Substitutions in an antibody Fv against a ribosomal L7Ae-family protein

The site posed a mixed chemical problem: hydrophobic helical surfaces lay beside loops rich in arginine and lysine, so a binder had to cover nonpolar side chains while accommodating positive charge. The target was a ribosomal protein L7Ae/L30e/S12e/Gadd45 domain-containing protein from an Acidobacteriota bacterium. All structures and binding outcomes here were computed, and none was measured.

Target sequence: MTKDQAVASPETLFGFAVRARILLVGRDNIARARGRLHFVLVTEDLSANSRDEILEDFRHYPVVACYTSAELEKLLGVRNTKVVGFRKSTLAQSIYLALKEHRIHSPA

Starting Fv: VH: QVQLQQSGSELVRPGASVKLSCKASGYTFTNYFMHWVKQRPGQGLEWIGTIYFSDGGTYYDEKFKNKATLTVDTSSSTAFMQLSSLTSEDSAVYFCTRRPVIPEEGPGLQYWGQGTLVTVSA VL: QAVVTQESALTTSPGETVTLTCRSSTGAIDDENSVNWVQEKPDHFFTGLIGDTNKALPGVPARFSGSLIGHKAALTITGAQTEDESVYFCALANAVVAVFGGGTKLTVL

Predicted complex (target, then binder):
Amino acid sequence: MTKDQAVASPETLFGFAVRARILLVGRDNIARARGRLHFVLVTEDLSANSRDEILEDFRHYPVVACYTSAELEKLLGVRNTKVVGFRKSTLAQSIYLALKEHRIHSPA
Amino acid sequence: QVQLQQSGSELVRPGASVKLSCKASGYTFTNYFMHWVKQRPGQGLEWIGTIYFSDGGTYYDEKFKNKATLTVDTSSSTAFMQLSSLTSEDSAVYFCTRRPVIPEEGPGLQYWGQGTLVTVSA
Amino acid sequence: QAVVTQESALTTSPGETVTLTCRSSTGAIDDENSVNWVQEKPDHFFTGLIGDTNKALPGVPARFSGSLIGHKAALTITGAQTEDESVYFCALANAVVAVFGGGTKLTVL
């Protein structure tokens, strides 16, 4: 899965994701998405208990673990956020591919 | 019906700049990417860069980041590409093509402009 | 940056099935990639044929199909017609980048 080396960096793609409004911030918004997400991102500084709860709650989505909450604030402009959903879109597909090495869960 | 109408051909001297346009007509959406593509004879298609039509955000191929500048005017549904410091290597046909952000609006590069010929001649 | 490679030329006859391929220098093309196929007719007339690897675009004749074969993307024309004589480009694309191949000139004799 390394053939698309011309893929823009995750950081660049995140800038477009914010502007295109494909982000759902927080567990409640993600729960209401009814399967409309391409994947869920959790931060690396999420507690083990919270991470286990999120993985169970959202086991039907692919999950990526990358960045601290502080890094997400810089990349996405979200404060005190440890979980973000990415709506189905070409942007979400591109980001999910770019973060392939950080995937921690893939449903069926 | 969506159409991408590009500006007319250009004959210019080396060192000059040129600004090409690509106007979308039909039902216009602001939530799409516009790609610009170069075609020289025998060279195939080269991707130059992409602009997010809604807010003008850009991303360029490294080869073109000091050659091309992409902009949009959302009120006229028109994207622009300025090519600077022209040389004979810039003589080509230039195309615009668009890609929706949301897959349900179209999965690929369905619509292409007719192309703009740029000829750089001393 | 990735280089996308296509056959430079292929020849077929009316009624035959022909397959054009698209390969990436950086690795296998698989189902997480998005491949687009476009046709160039004379006078720089481009039209999209296939998006997202295997989804025919509106108005595209049924004889055109996209697929993955091994580690490559493929465009198959089942029952080629004389008007299919064209140049065909593939693109490996994501939301903000599109990497084009060199194009395949298809001759239909």

Heavy- and light-chain residues carry the prefixes H: and L:, and target residues have none. Numbering is sequential along each chain. In the starting model, aromatic residues of CDR-H1 and CDR-H2 gathered around F16, CDR-H3 reached S89 and T90, and CDR-L3 lay against T90, L91 and S94. Each variant was compared with its parent, the best design up to that point.

(1) L:I29L was predicted to leave binding about unchanged. Neither isomer made steady contact with the target from this CDR-L1 position. H:P103 gained packing against K88, without evident benefit, and the starting design remained the parent.

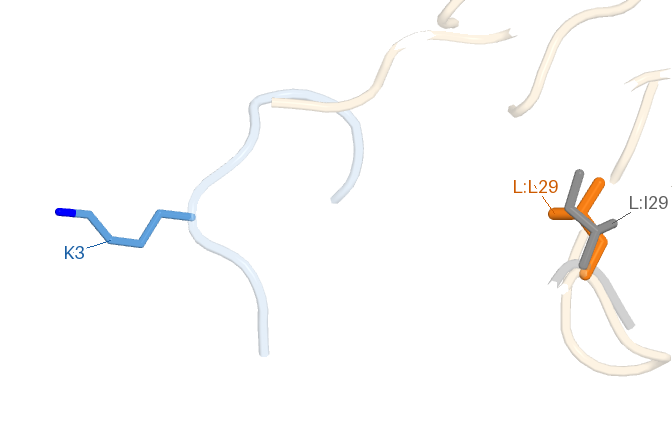
L:I29L near target K3, with the old side chain in gray, the new one in orange and target residues in blue. In every panel, a dashed line is a polar contact in that particular model; a bond that most other predictions lack is treated as absent in the text.

(2) L:L92H was predicted to bind far worse, and the complex could not be modelled with confidence. The original CDR-L3 leucine had no steady target contact, so the interface offered no direct explanation. A polar ring may have disturbed the packing that supported the loop.

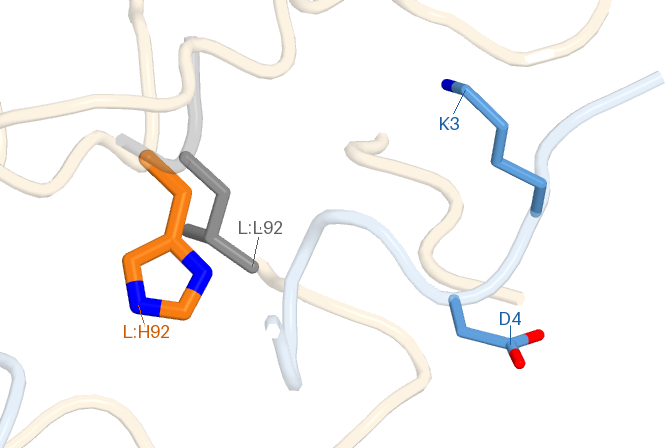
L:L92H with target K3 and D4.

(3) H:Y59W was expected to hurt severely. The CDR-H2 tyrosine had packed against A8, T12 and F16, whereas the tryptophan variant had no reliable placement on the target. The larger indole may not have fitted that space.

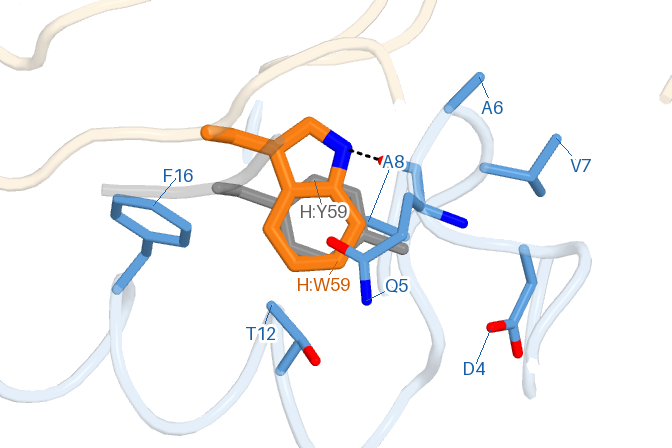
H:Y59W with target A8, T12 and F16.

(4) H:I102L + L:V97T was predicted to bind better and became the parent. In CDR-H3, isoleucine had only grazed K88, and leucine grazed both R87 and K88. In CDR-L3, threonine gave up the valine's packing against A6, while H:P103 loosened its contact with S89. These contacts did not explain the gain, and neither substitution could be credited separately.

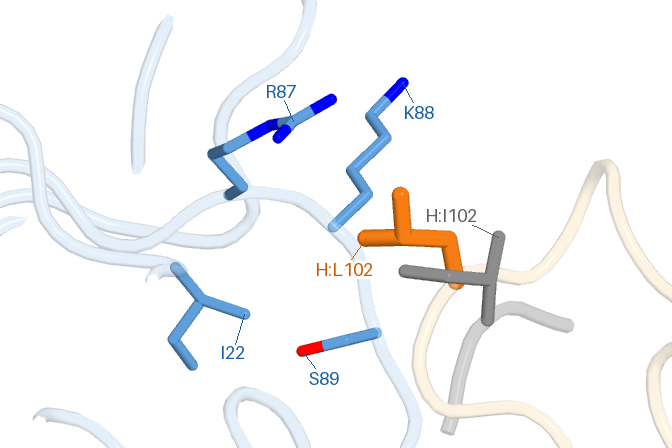
H:I102L with target I22, R87, K88 and S89.

(5) H:P103F gave a large predicted improvement and was carried forward. Proline had only brushed K88 and S89. Phenylalanine packed against K88, S89, T90 and Q93 and formed a backbone-to-backbone hydrogen bond with K88. The ring offered more surface, and removing proline freed an amide NH, either of which could have anchored CDR-H3.

The Fv also shifted on the target. H:R99 gained a hydrogen bond to T90, H:L102 packed against I22, and H:E104 formed a salt bridge with R36. These gains apparently outweighed the loss of packing by H:F33 and H:Y52 on F16 and by H:Y59 on T12.

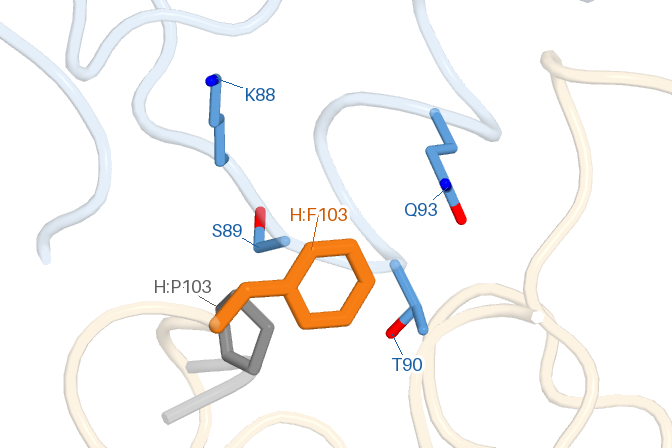
H:P103F with target K88, S89, T90 and Q93.

(6) H:Y52L + L:A93L was expected to help, and the pair joined the parent. The CDR-H2 tyrosine had packed against R19 and A20, and leucine reached F16 as well. H:N31 gained a hydrogen bond to the A20 backbone, while L:E32 lost its packing on Y96. The CDR-L3 residue only skimmed T90 before and after. A closer fit of H:L52 against the helix was therefore a plausible cause, although it was not isolated.

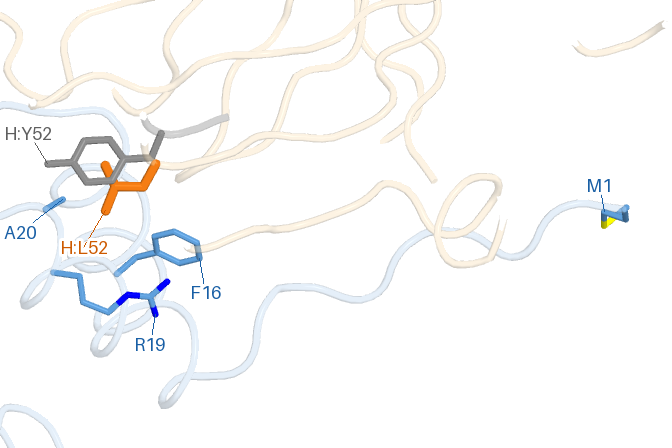
H:Y52L with target F16, R19 and A20.

(7) H:L52G + L:N33G was predicted to bind far worse. Glycine removed the leucine's packing on F16, R19 and A20, and the faint CDR-L1 contact of L:N33 with Q93 also disappeared. H:N31 lost its hydrogen bond to A20, L:D52 its hydrogen bond to Q93, and L:E32 its salt bridge with R103. New packing by H:F33 on F16 and H:F53 on A20 did not compensate. Lost bulk and greater loop flexibility may both have contributed.

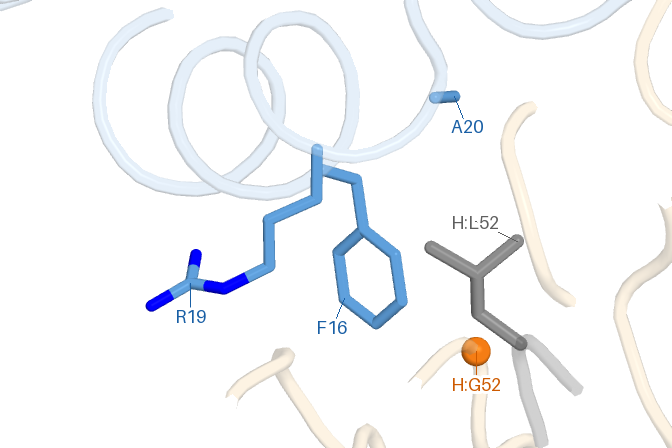
H:L52G with target F16, R19 and A20.

(8) H:E104W + L:A95Y was expected to hurt greatly and yielded no trustworthy model of the complex. In the parent, H:E104 formed salt bridges with R36 and R87, and the backbone of L:A95 in CDR-L3 hydrogen-bonded to T90 and S94. Tryptophan could not supply the negative charge, and tyrosine may have crowded a closely approaching backbone. Either could have been responsible.

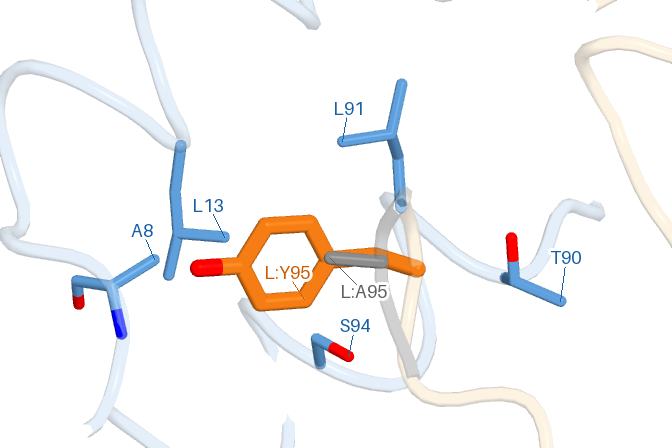
L:A95Y, laid onto the parent's pose, with target L13, T90, L91 and S94.

(9) L:N94G made no clear difference to predicted binding and was not kept. The CDR-L3 asparagine had made only glancing contact with S94, while glycine formed a backbone hydrogen bond to T90. L:A95 gained packing on L91, but L:D52 lost its hydrogen bond to Q93. The asparagine side chain thus appeared dispensable.

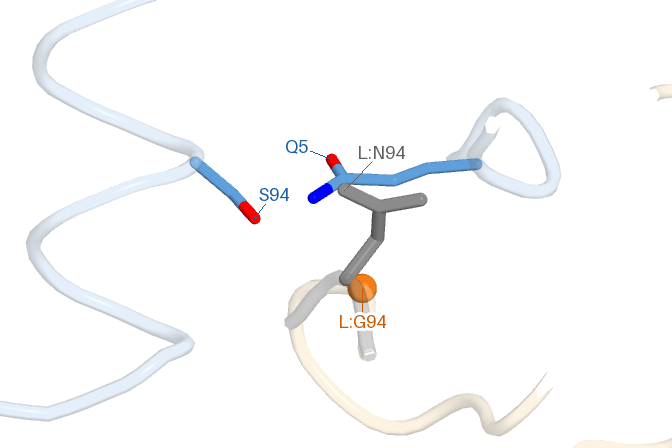
L:N94G with target Q5 and S94.

(10) L:E32M + L:A95V was predicted to bind far worse. In CDR-L1, methionine packed on Y96 but forfeited the glutamate's salt bridge with R103. Valine packed against L13, F16, L91 and S94, yet of the alanine's backbone hydrogen bonds it retained only one to T90. L:N94 gained a hydrogen bond to S94, and L:V96 lost contact with L91. Added hydrophobic contact seemed a poor exchange for these polar interactions, although the two substitutions were not separated.

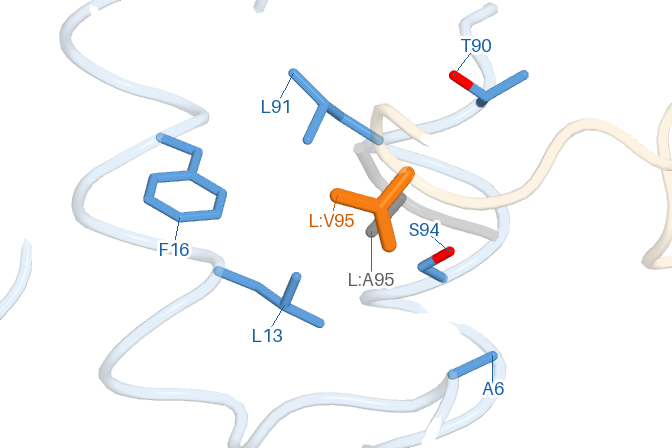
L:A95V with target L13, F16, T90, L91 and S94.

(11) H:L102N + L:N94G was expected to hurt. Asparagine kept the leucine's contact with R87 but lost that with I22. The glycine again hydrogen-bonded to T90 through its backbone, and L:A95 took over from L:V96 in packing on L91. Because L:N94G alone had been neutral, the likelier cause was H:L102N, which put a polar amide where a hydrocarbon had met I22.

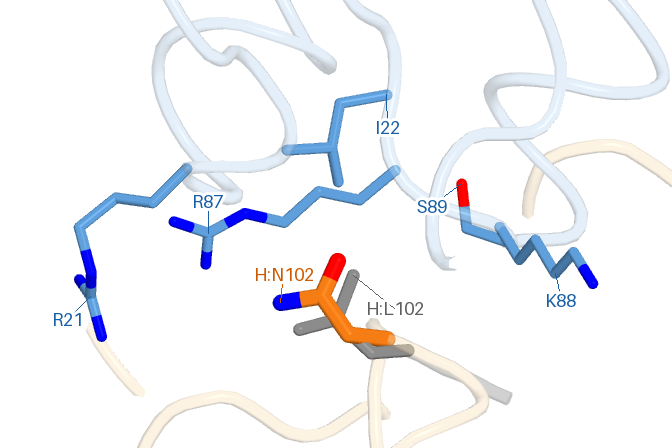
H:L102N with target I22, R87 and K88.

(12) With H:L52V + H:D55W, predicted binding stayed about level, and the parent was retained. The shorter valine touched F16 but no longer reached R19 or A20. Tryptophan, also in CDR-H2, lost the aspartate's salt bridge with R19 but packed against both R19 and F16. Its broad ring may have made up for the surface that valine left uncovered.

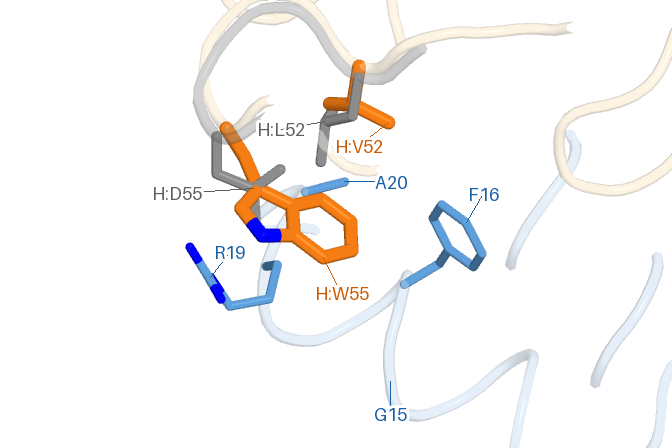
H:L52V + H:D55W with target F16, R19 and A20.

(13) H:L52G + H:S54R was predicted to bind worse. Glycine again abandoned F16, R19 and A20, and the hydrogen bond from H:N31 to A20 was lost. The CDR-H2 serine had lightly touched R19 and R21. Arginine packed against R21 but brought two positive charges together, so repulsion may have added to the cost of the missing leucine.

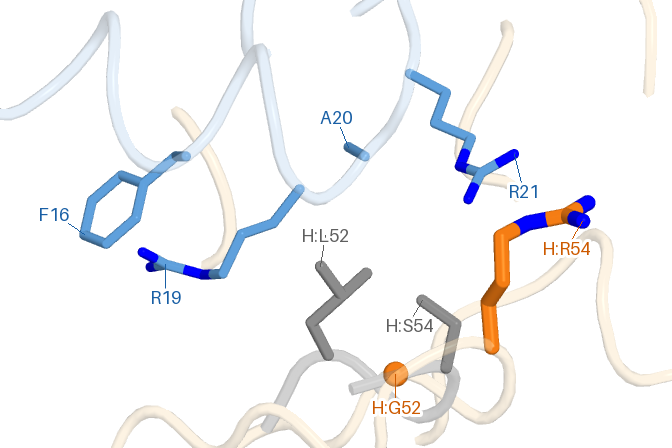
H:L52G + H:S54R with target F16, R19, A20 and R21.

(14) H:L52A + H:S54P was also expected to hurt. Neither new residue held a steady target contact, and H:N31 again lost its bond to A20. A methyl group was probably too short to replace leucine against the helix, although proline may also have altered the loop.

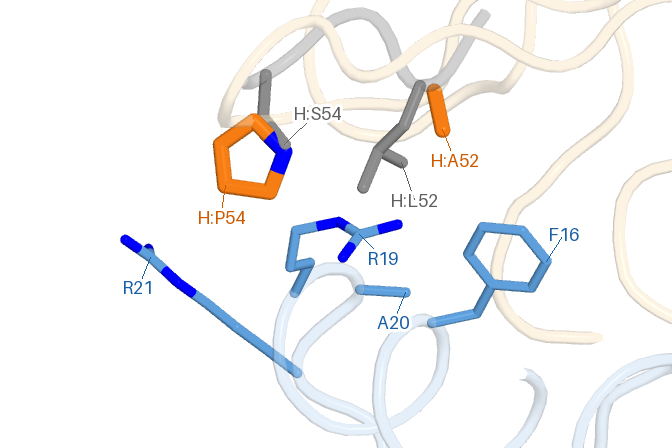
H:L52A + H:S54P with target F16, R19, A20 and R21.

(15) L:D52T + L:T97N was predicted to bind about as well as the parent and was not adopted. Threonine lost the CDR-L2 aspartate's hydrogen bond to Q93, and neither residue at L:97 engaged the target steadily. The bond to Q93 therefore seemed to contribute little.

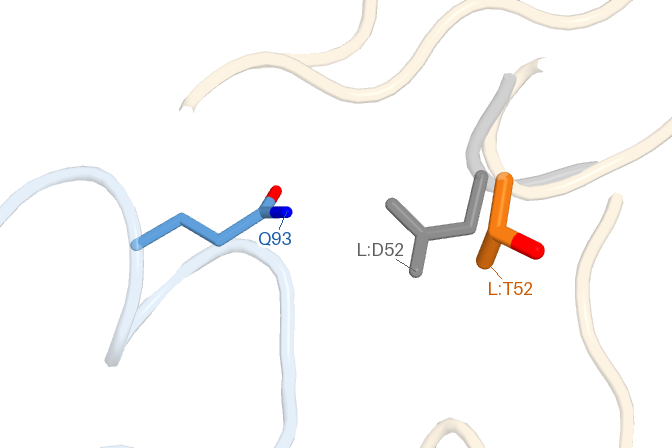
L:D52T with target Q93.

(16) H:L52Y + H:F103P, which restored two starting residues, was predicted to bind far worse. Tyrosine covered F16, R19 and A20 as leucine had, and H:F33 regained F16, but H:N31 lost its bond to A20. Proline packed on K88 and S89 without the backbone hydrogen bond or the reach to T90 and Q93. H:L102 also lost I22, and H:E104 its salt bridge with R36. Given variant 5, removal of the phenylalanine probably accounted for much of the decline.

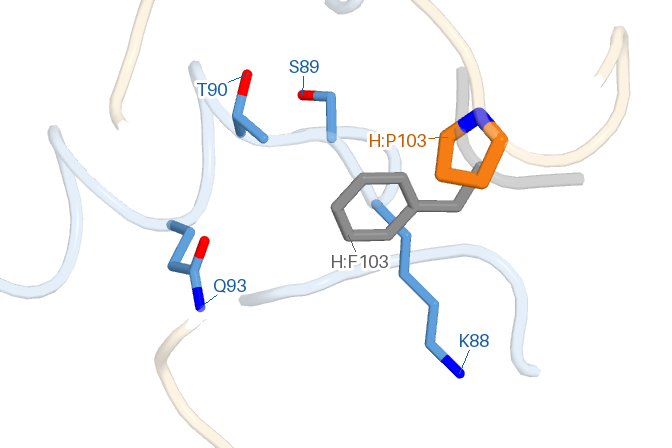
H:F103P with target K88, S89, T90 and Q93.

(17) H:D55Y was expected neither to help nor to hurt appreciably, and the parent stood. Tyrosine gave up the salt bridge with R19, but packed against R19 and R21 and hydrogen-bonded to R21. As variant 12 had suggested, an aromatic ring lying against arginine could apparently substitute for charge pairing here.

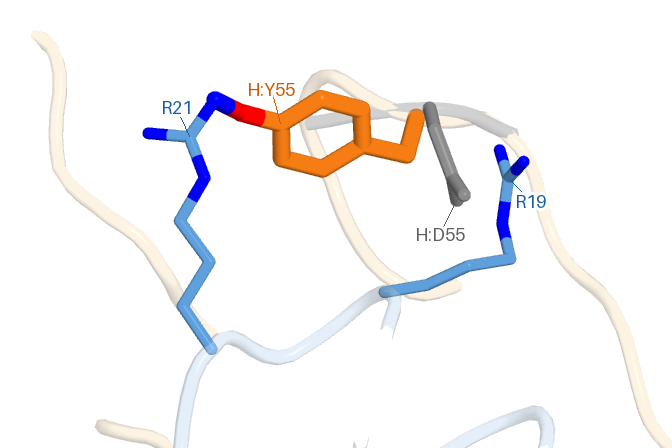
H:D55Y with target R19 and R21.

The best design overall was variant 6, which carried H:Y52L + H:I102L + H:P103F + L:A93L + L:V97T. It was predicted to bind far better than the starting Fv, and its interface was modelled with confidence.

Final Fv: VH: QVQLQQSGSELVRPGASVKLSCKASGYTFTNYFMHWVKQRPGQGLEWIGTILFSDGGTYYDEKFKNKATLTVDTSSSTAFMQLSSLTSEDSAVYFCTRRPVLFEEGPGLQYWGQGTLVTVSA VL: QAVVTQESALTTSPGETVTLTCRSSTGAIDDENSVNWVQEKPDHFFTGLIGDTNKALPGVPARFSGSLIGHKAALTITGAQTEDESVYFCALLNAVTAVFGGGTKLTVL

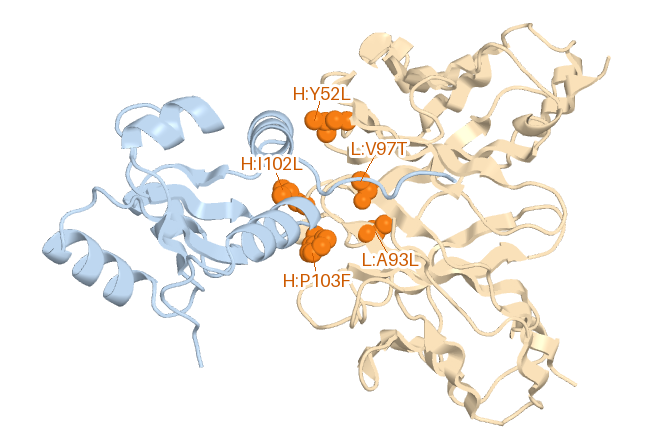
The final complex, with the target in pale blue, the binder in pale orange and side chains that differ from the start as orange spheres.

The predictions favored, above all, a CDR-H3 seated along the target from K88 to Q93. Phenylalanine at H:103 supplied both packing and a backbone hydrogen bond, and gave the only gain traced to a single substitution. It was supported by a hydrophobic H:L102 against I22 and by H:R99 bonding to T90. On the helix bearing F16, R19 and A20, the models favored leucine at H:52 and tyrosine over tryptophan at H:59. The best design also paired H:E104 with R36 and R87, paired L:E32 with R103, and kept a small L:A95 with its backbone against T90 and S94, although these three positions were changed only in double substitutions.

H:55 accepted aspartate or an aromatic residue, and L:29, L:52, L:94 and L:97 tolerated the changes tried. The predictions argued against proline at H:103, asparagine at H:102 and histidine at L:92. With less certainty, because the changes came in pairs, they also disfavored glycine or alanine at H:52, positive charge beside R21, extra bulk at L:95 and loss of the glutamates that faced the target's arginines.